Q: A glutamate sits midway along one helix of this site, surrounded by arginines and hydrophobic side chains. The target is an HTH merR-type domain-containing protein, and the binder is a nanobody.

Target: MTMASSSTAAESEAAGPGAPMMHIGQLAERSDMSLRTIRHYDETGLLRPSGRTEGGFRLYTERDLERLLVIRRMKPLGYTLEEMGEVLTIVDALGATTDPARAAGLRADLLRFADSAKERRARLERNLEWADEYIELLESL

Starting nanobody: QLQLVESGGGLVQAGGSMRLSCAASRNIFMAYVGWHRQAPGKQRELVAKIIDRSIDYADSVKGRFTISRDNTKNTVYLQMNSLKVEDTAVYYCAARPFLLSEEYWGQGTQVTVSS

The two are predicted to dock like this:
Amino acid sequence: MTMASSSTAAESEAAGPGAPMMHIGQLAERSDMSLRTIRHYDETGLLRPSGRTEGGFRLYTERDLERLLVIRRMKPLGYTLEEMGEVLTIVDALGATTDPARAAGLRADLLRFADSAKERRARLERNLEWADEYIELLESL
Amino acid sequence: QLQLVESGGGLVQAGGSMRLSCAASRNIFMAYVGWHRQAPGKQRELVAKIIDRSIDYADSVKGRFTISRDNTKNTVYLQMNSLKVEDTAVYYCAARPFLLSEEYWGQGTQVTVSS
Repeated sequence: MTMASSSTAAESEAAGPGAPMMHIGQLAERSDMSLRTIRHYDETGLLRPSGRTEGGFRLYTERDLERLLVIRRMKPLGYTLEEMGEVLTIVDALGATTDPARAAGLRADLLRFADSAKERRARLERNLEWADEYIELLESL
Repeated sequence: QLQLVESGGGLVQAGGSMRLSCAASRNIFMAYVGWHRQAPGKQRELVAKIIDRSIDYADSVKGRFTISRDNTKNTVYLQMNSLKVEDTAVYYCAARPFLLSEEYWGQGTQVTVSS
């Protein structure tokens, strides 16, 4: 049967042999993210589907899942949609370039994001310590 | 550059068990990782893959093989139980870092299942 039948069970076999596509429901399940959030990322341009069925249903690749899994790690650190999009743009450019000088500049940009992430992680670690102290206080009363 | 080295292959009797290991030269937790195999005269086939929390197995190995990983050791495992002669192949570890196009492969490890 063709993938155009829109059956959720049939989608795992519907695409051609080299192009595994999934509907938004499977993407949500595999990423542990809500359908509403994934639709929002499409609407804002952060993560657009790689294709659509004849009926207009969103189709995603495993590479789109990879992007979403990166986004999932950035969001708890407090990054905005724009900042998450910037990182994905840099990674895409790094994968597309054959120019060593441009690649080096793009890697330097990613290292600046890594440094920012370390600072955000340190803030979360302090917040965890404060949460533990508060819990201990309540349990000691 | 990511380097992968497989180990744990060898000769085993049908019905037996074996665990393959794939040691990576750097962290692989933000990567597609998987095991493939190539039997004599056959095309290479995916056996198992793990992407974050999502695990997929080939139908021929479901219930018998388990893929896992230990991110602290940068190592991926394939536990193979109830081995059959048909499982005889060279087993390859593969990894593709998220958002990159290049896929890295190990050299392979031979698994031979005797009846």

How does the nanobody meet that glutamate?

A: All structures and binding effects here are predictions from modelled interfaces, not measurements. Numbering is sequential along each chain, without an antibody scheme. The glutamate is target Glu66, which forms a salt bridge with Arg96 of the binder's CDR3 loop while Phe98 and Leu99 from that loop rest against it. Each trial alters the template, meaning the best design so far.

Q: What comes of swapping binder aspartate 52 to tyrosine and arginine 96 to leucine?

A: The pair comes out far behind in the prediction. Asp52 had salt bridges to target Arg72 and Arg73, and Arg96 had one to target Glu66. Neutral replacements cannot keep these, a plausible cause, though the variant has no reliable pose to inspect.

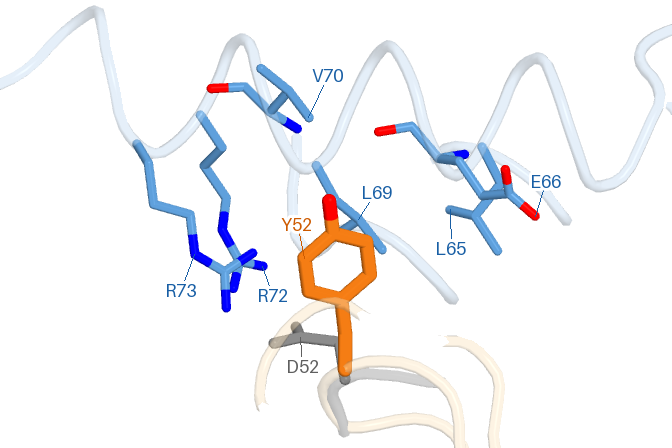
Aspartate 52 to tyrosine is overlaid on the template's pose near target Arg72 and Arg73, with the old side chain gray, the new orange and target residues blue. Only one of the repeated predictions is pictured each time, with dashes for its possible hydrogen bonds; the text follows the consensus of the predictions, so the two can differ.

Q: And tyrosine 32 to lysine with serine 54 to glutamate?

A: This variant underperforms in silico. Glu54 turns a hydrogen bond with target Arg30 into a salt bridge, while Lys32 loses the tyrosine's faint contact with target Glu62. The pose shifts, separating binder Lys49 from target Glu62 and binder Phe98 from target Leu69. Those losses may outweigh the new bridge.

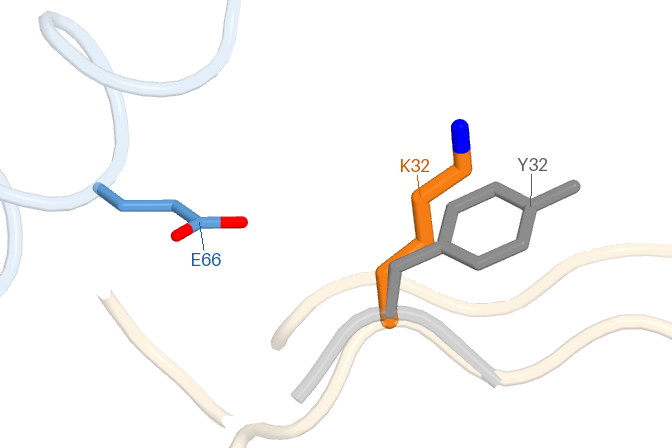
Tyrosine 32 to lysine appears with target Glu66, the old binder overlaid on the new pose.

Q: How does phenylalanine 29 to glutamate fare?

A: It is predicted to improve binding and joins the template. This CDR1 phenylalanine had no consistent partner, whereas glutamate grazes target Arg73, so charge attraction may help. Binder Arg53 and Ser54 also gain packing against target Asp32 and Arg30, respectively.

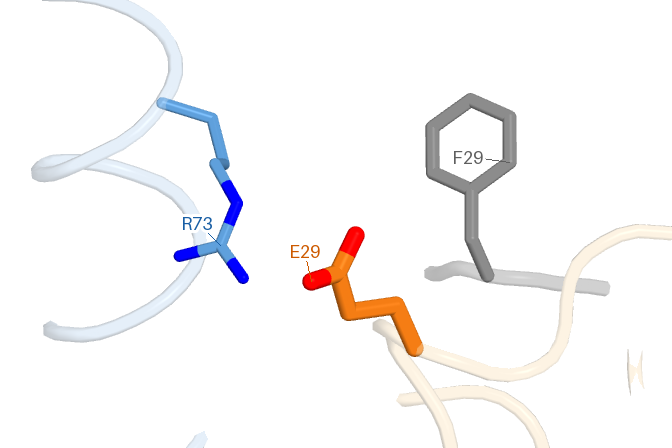
Phenylalanine 29 to glutamate is shown beside target Arg73.

Q: What about isoleucine 51 to arginine with serine 54 to glutamate?

A: Together they are computed to be highly unfavorable. Ile51 in CDR2 lightly touched target Arg30, Glu62, Leu65 and Leu69. In a different pose, Arg51 bridges to target Glu62 and Glu66, and Glu54 to target Arg30. But each also approaches a like charge on the target, Arg30 and Glu62 respectively. On such a mixed surface, added attraction can bring repulsion with it.

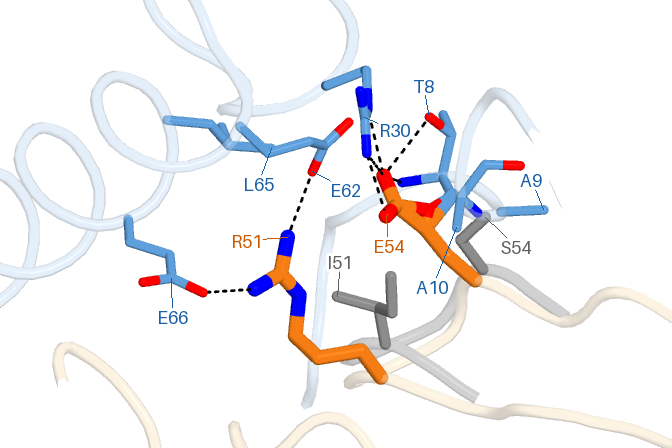
Isoleucine 51 to arginine and serine 54 to glutamate appear near target Arg30, Glu62 and Glu66, the old binder overlaid on the new pose.

Q: Does arginine 53 to lysine change anything?

A: It comes out about level in the prediction, so the template stays. Arg53 packed against target Asp32 and formed a salt bridge with it; lysine only brushes it in a shifted pose. That bridge may contribute little, at least while a positive charge remains.

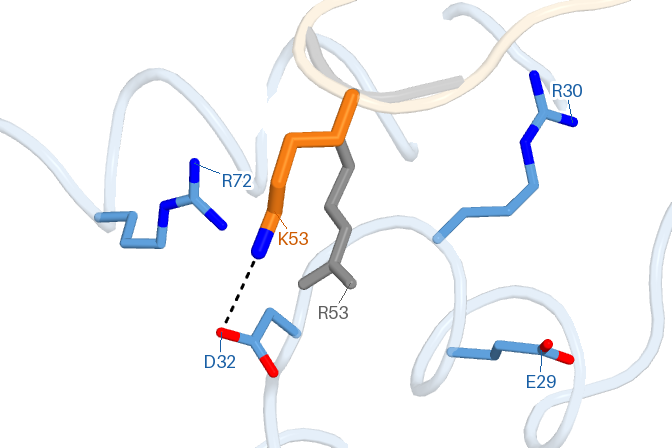
Arginine 53 to lysine is shown with target Arg30, Asp32 and Arg72.

Q: And leucine 99 to isoleucine?

A: This swap is predicted to destabilize the complex severely. Leu99 nestled against target Glu66, Arg67, Val70 and Val91, with backbone hydrogen bonds to target Arg63 and Glu66. The variant has no dependable pose. Isoleucine is similarly hydrophobic but branches nearer the backbone, suggesting that shape matters here.

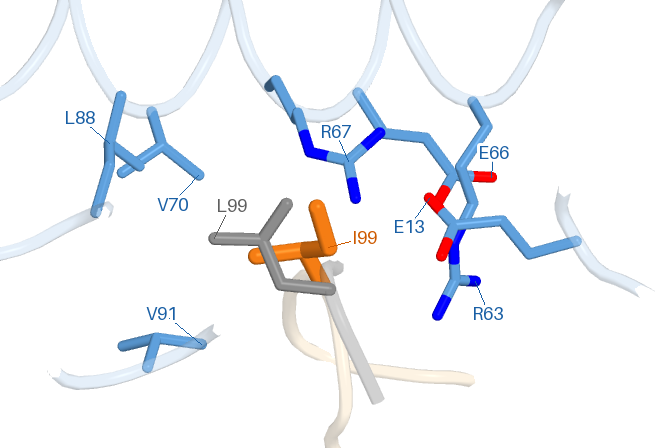
Leucine 99 to isoleucine appears among target Glu66, Arg67, Val70 and Val91.

Q: What happens with lysine 49 to tyrosine and aspartate 56 to glycine?

A: In silico, these CDR2 swaps underperform by a wide margin, leaving the pose uncertain. Lys49 paired with target Glu62, while Asp56 had no steady partner. Losing the salt bridge may hurt, but glycine could also loosen the loop.

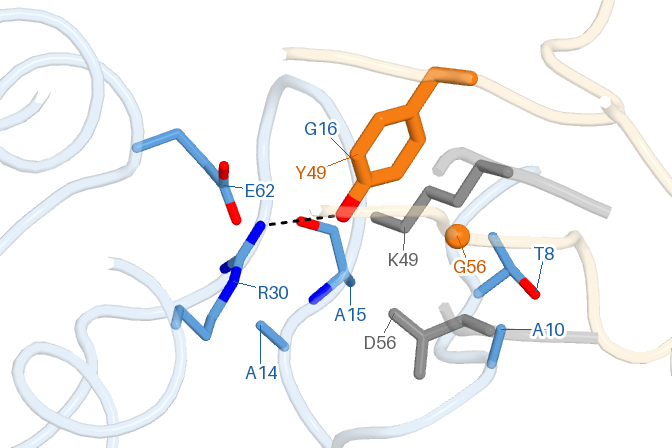
Lysine 49 to tyrosine and aspartate 56 to glycine are shown with target Ala15, Arg30 and Glu62.

Q: How about phenylalanine 98 to lysine with leucine 99 to phenylalanine?

A: They are predicted to impair binding greatly, and no trustworthy pose emerges. The original pair covered target Leu69, Val70 and Val91. A charge and a bulkier ring may both fit that hydrophobic patch poorly, though this trial cannot separate them.

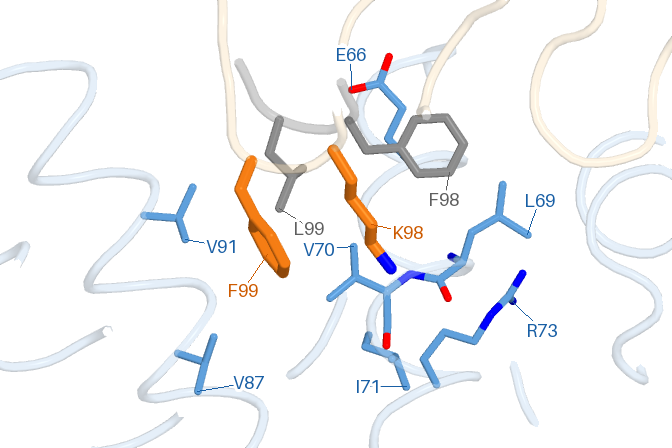
Phenylalanine 98 to lysine and leucine 99 to phenylalanine are overlaid on the template's pose near target Leu69, Val70 and Val91.

Q: And lysine 49 to asparagine with phenylalanine 98 to lysine?

A: That combination comes out behind in the prediction. The binder sits differently, with Asn49 hydrogen bonding to target Arg30 and Glu62 in place of the salt bridge. Lys98 merely skims target Glu66, giving up the ring's packing on target Leu69 and Val70. The new polar contacts apparently cannot compensate.

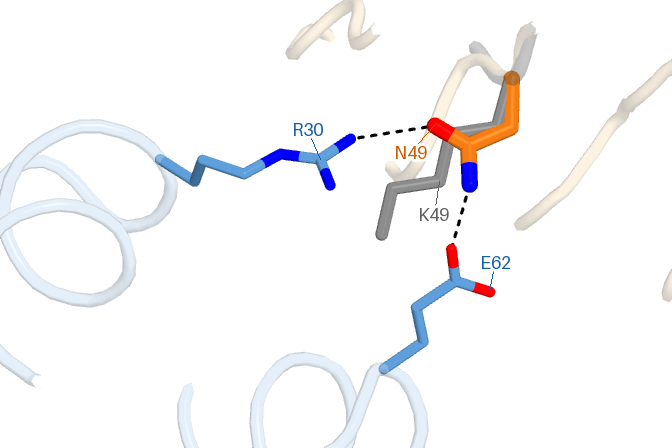
Lysine 49 to asparagine appears near target Arg30 and Glu62, the old binder overlaid on the new pose.

Q: What follows from glutamate 29 to lysine and serine 54 to threonine?

A: The result is computed to be very unfavorable, with no settled pose. Lysine puts a positive charge where glutamate approached target Arg73, and threonine adds a methyl group where serine hydrogen bonded to target Arg30. Repulsion, crowding or both could be responsible.

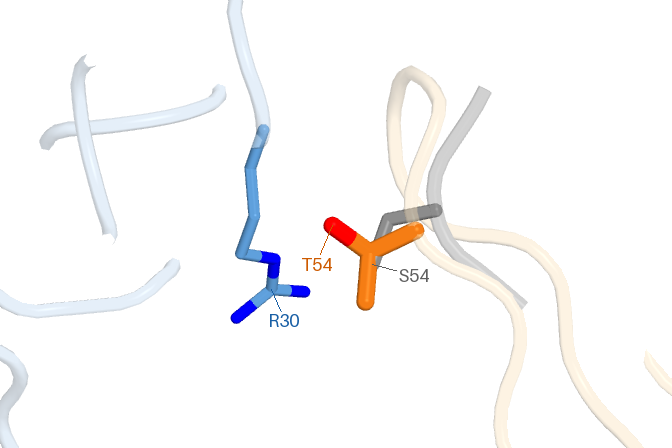
Serine 54 to threonine is overlaid on the template's pose beside target Arg30.

Q: How do lysine 49 to arginine and leucine 100 to aspartate do?

A: They fall far behind in the prediction, and the binder cannot be placed reliably. Arginine keeps the charge that paired with target Glu62 but changes its geometry. Leu100 only grazed target Arg63, which an aspartate might even attract. The contacts do not explain so large a loss.

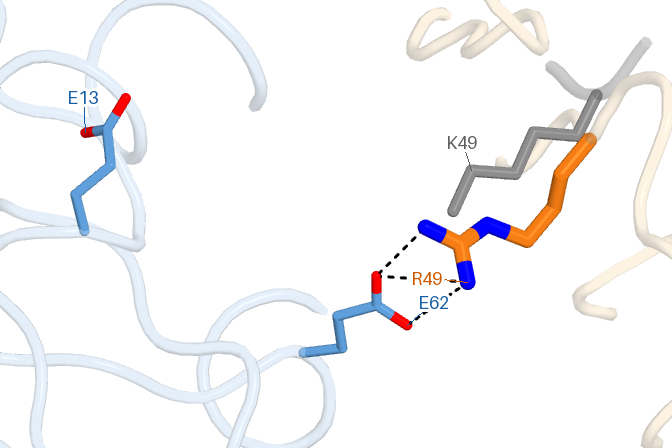
Lysine 49 to arginine is shown with target Glu13 and Glu62.

Q: And lysine 49 to histidine with isoleucine 51 to glutamine?

A: These are predicted to destabilize the complex strongly. Histidine, shorter and mostly neutral, is a doubtful partner for target Glu62, and glutamine puts a polar group where isoleucine bordered target Leu65 and Leu69. Without a credible pose, both explanations remain tentative.

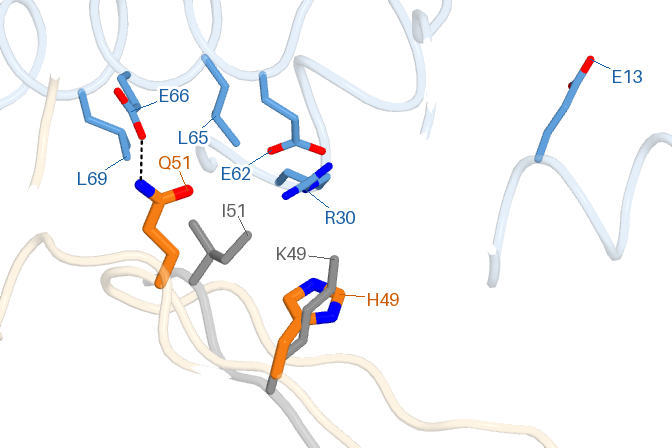
Lysine 49 to histidine and isoleucine 51 to glutamine appear with target Glu62, Leu65 and Leu69.

Q: What about arginine 96 to phenylalanine with leucine 99 to tyrosine?

A: This variant underperforms badly in silico and has no clear pose. Phenylalanine cannot replace the salt bridge to target Glu66, and tyrosine may be too large for leucine's place against target Val70 and Val91.

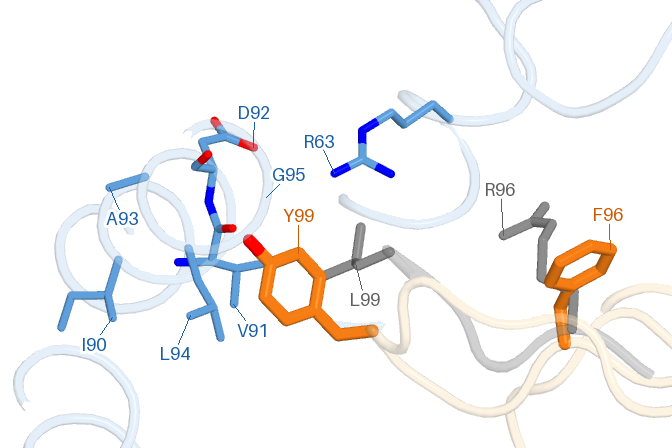
Arginine 96 to phenylalanine and leucine 99 to tyrosine are overlaid on the template's pose near target Arg63 and Val91.

Q: What comes of isoleucine 55 to threonine with phenylalanine 98 to leucine?

A: The pair comes out ahead in the prediction, and both enter the template. Neither side chain at binder position 55 holds a target contact. Leu98 keeps packing on target Glu66 and Leu69, though not Val70 in this model. As the pose shifts, binder Ile51 settles against target Leu65 and Leu69, and binder Leu99 against target Arg63. A smaller hydrophobic residue may let its neighbors approach, but neither swap is tested alone.

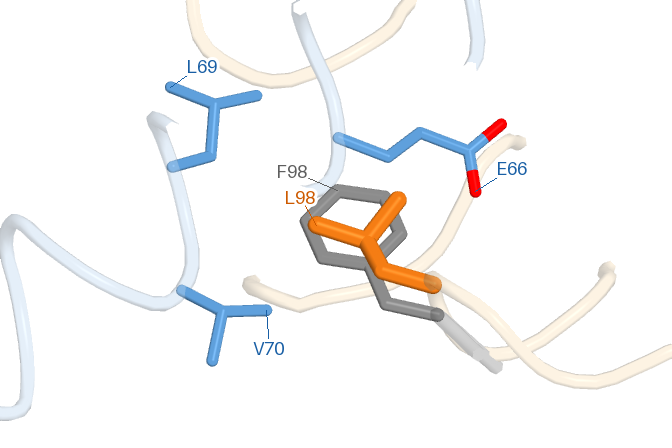
Phenylalanine 98 to leucine appears near target Glu66, Leu69 and Val70, the old binder overlaid on the new pose.

Q: And tyrosine 32 to valine?

A: It is computed to be favorable and is carried forward. The CDR1 tyrosine brushed target Glu62 and Glu66; valine brushes only the latter. The pose shifts, and binder Ile51 loses its packing on target Leu69. These contacts offer no clear reason for the gain.

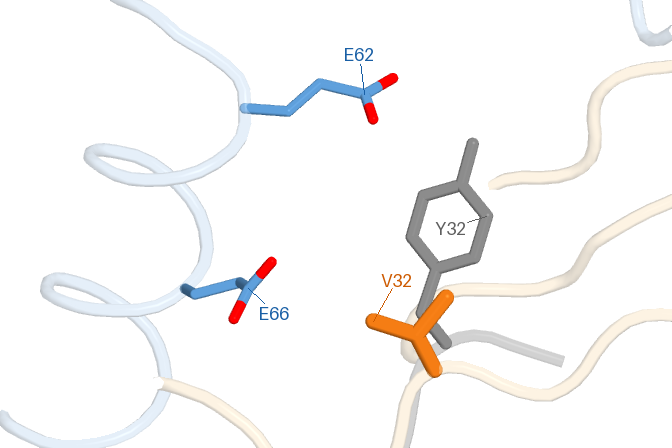
Tyrosine 32 to valine is shown with target Glu62 and Glu66.

Q: How about tyrosine 57 to tryptophan with leucine 98 to asparagine?

A: Together they are predicted to impair binding. Trp57 reaches target Thr2, where tyrosine had no partner. However, Leu98 lay against target Glu66, Leu69 and Val70 in the current template, and polar Asn98 only skims Glu66. Binder Met30 also leaves target Val70, and binder Leu99 loses its backbone hydrogen bond to target Glu66. The added contact seems a poor trade for central ones.

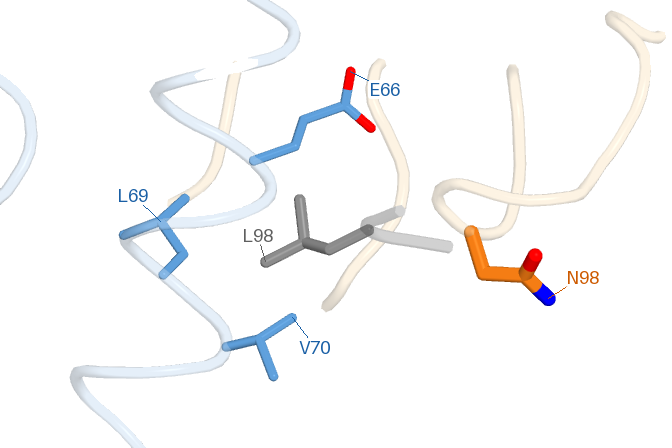
Leucine 98 to asparagine appears with target Glu66, Leu69 and Val70.

Q: What happens with arginine 96 to tyrosine and leucine 99 to histidine?

A: The prediction puts them far behind, without a convincing pose. The charge facing target Glu66 disappears, and a polar ring replaces the leucine that lay against target Val70 and Val91. Either change could account for the loss.

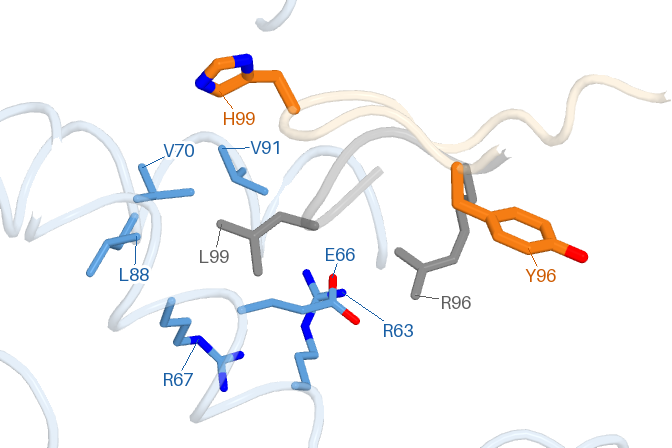
Arginine 96 to tyrosine and leucine 99 to histidine are overlaid on the template's pose near target Glu66, Val70 and Val91.

Q: And alanine 58 to isoleucine?

A: It is computed to be roughly neutral and is not kept. The pose shifts, but neither side chain at this CDR2 position steadily touches the target, which may explain the indifference.

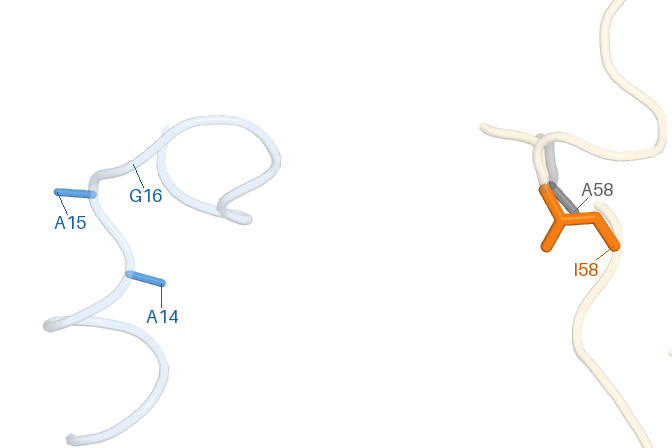
Alanine 58 to isoleucine is shown with target Ala14, Ala15 and Gly16.

Q: Which design is best overall?

A: The one carrying phenylalanine 29 to glutamate, tyrosine 32 to valine, isoleucine 55 to threonine and phenylalanine 98 to leucine. It comes out far ahead of the start in the prediction, with a confidently modelled interface.

Its sequence: QLQLVESGGGLVQAGGSMRLSCAASRNIEMAVVGWHRQAPGKQRELVAKIIDRSTDYADSVKGRFTISRDNTKNTVYLQMNSLKVEDTAVYYCAARPLLLSEEYWGQGTQVTVSS

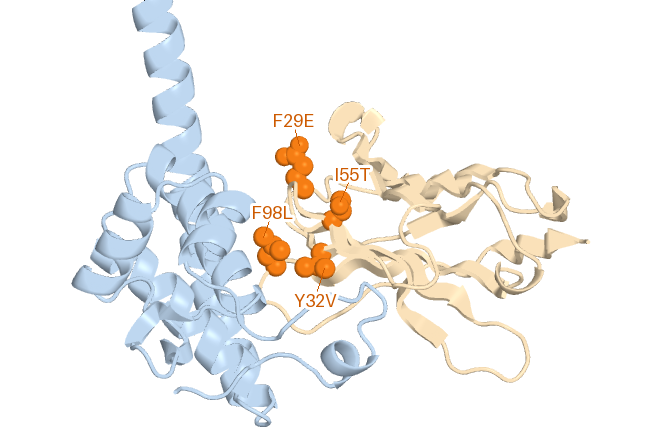
The whole final complex shows the target in pale blue and the binder in pale orange, with side chains that differ from the start as orange spheres.

Q: What does this target want from a binder?

A: The predictions favor a hydrophobic center ringed by matched charges. Binder Met30, Leu98 and Leu99 together cover target Leu69, Val70 and Val91. Position 99 appears to need leucine's shape, while position 98 fares better in designs with leucine or phenylalanine than with lysine or asparagine.

Around them, binder Lys49, Arg96 and Arg53 pair with target Glu62, Glu66 and Asp32, respectively, and position 53 also accepts lysine. In the final model, binder Asp52 and Glu29 bridge to target Arg72 and Arg73, and the small binder Ser54 hydrogen bonds to target Arg30. Valine is favored over tyrosine at binder position 32.

The predictions disfavor designs that put rings at position 99, replace Lys49, Asp52 or Arg96, or add charges near target Arg30 and Glu62. Those warnings rest on paired swaps, so each residue's share remains uncertain.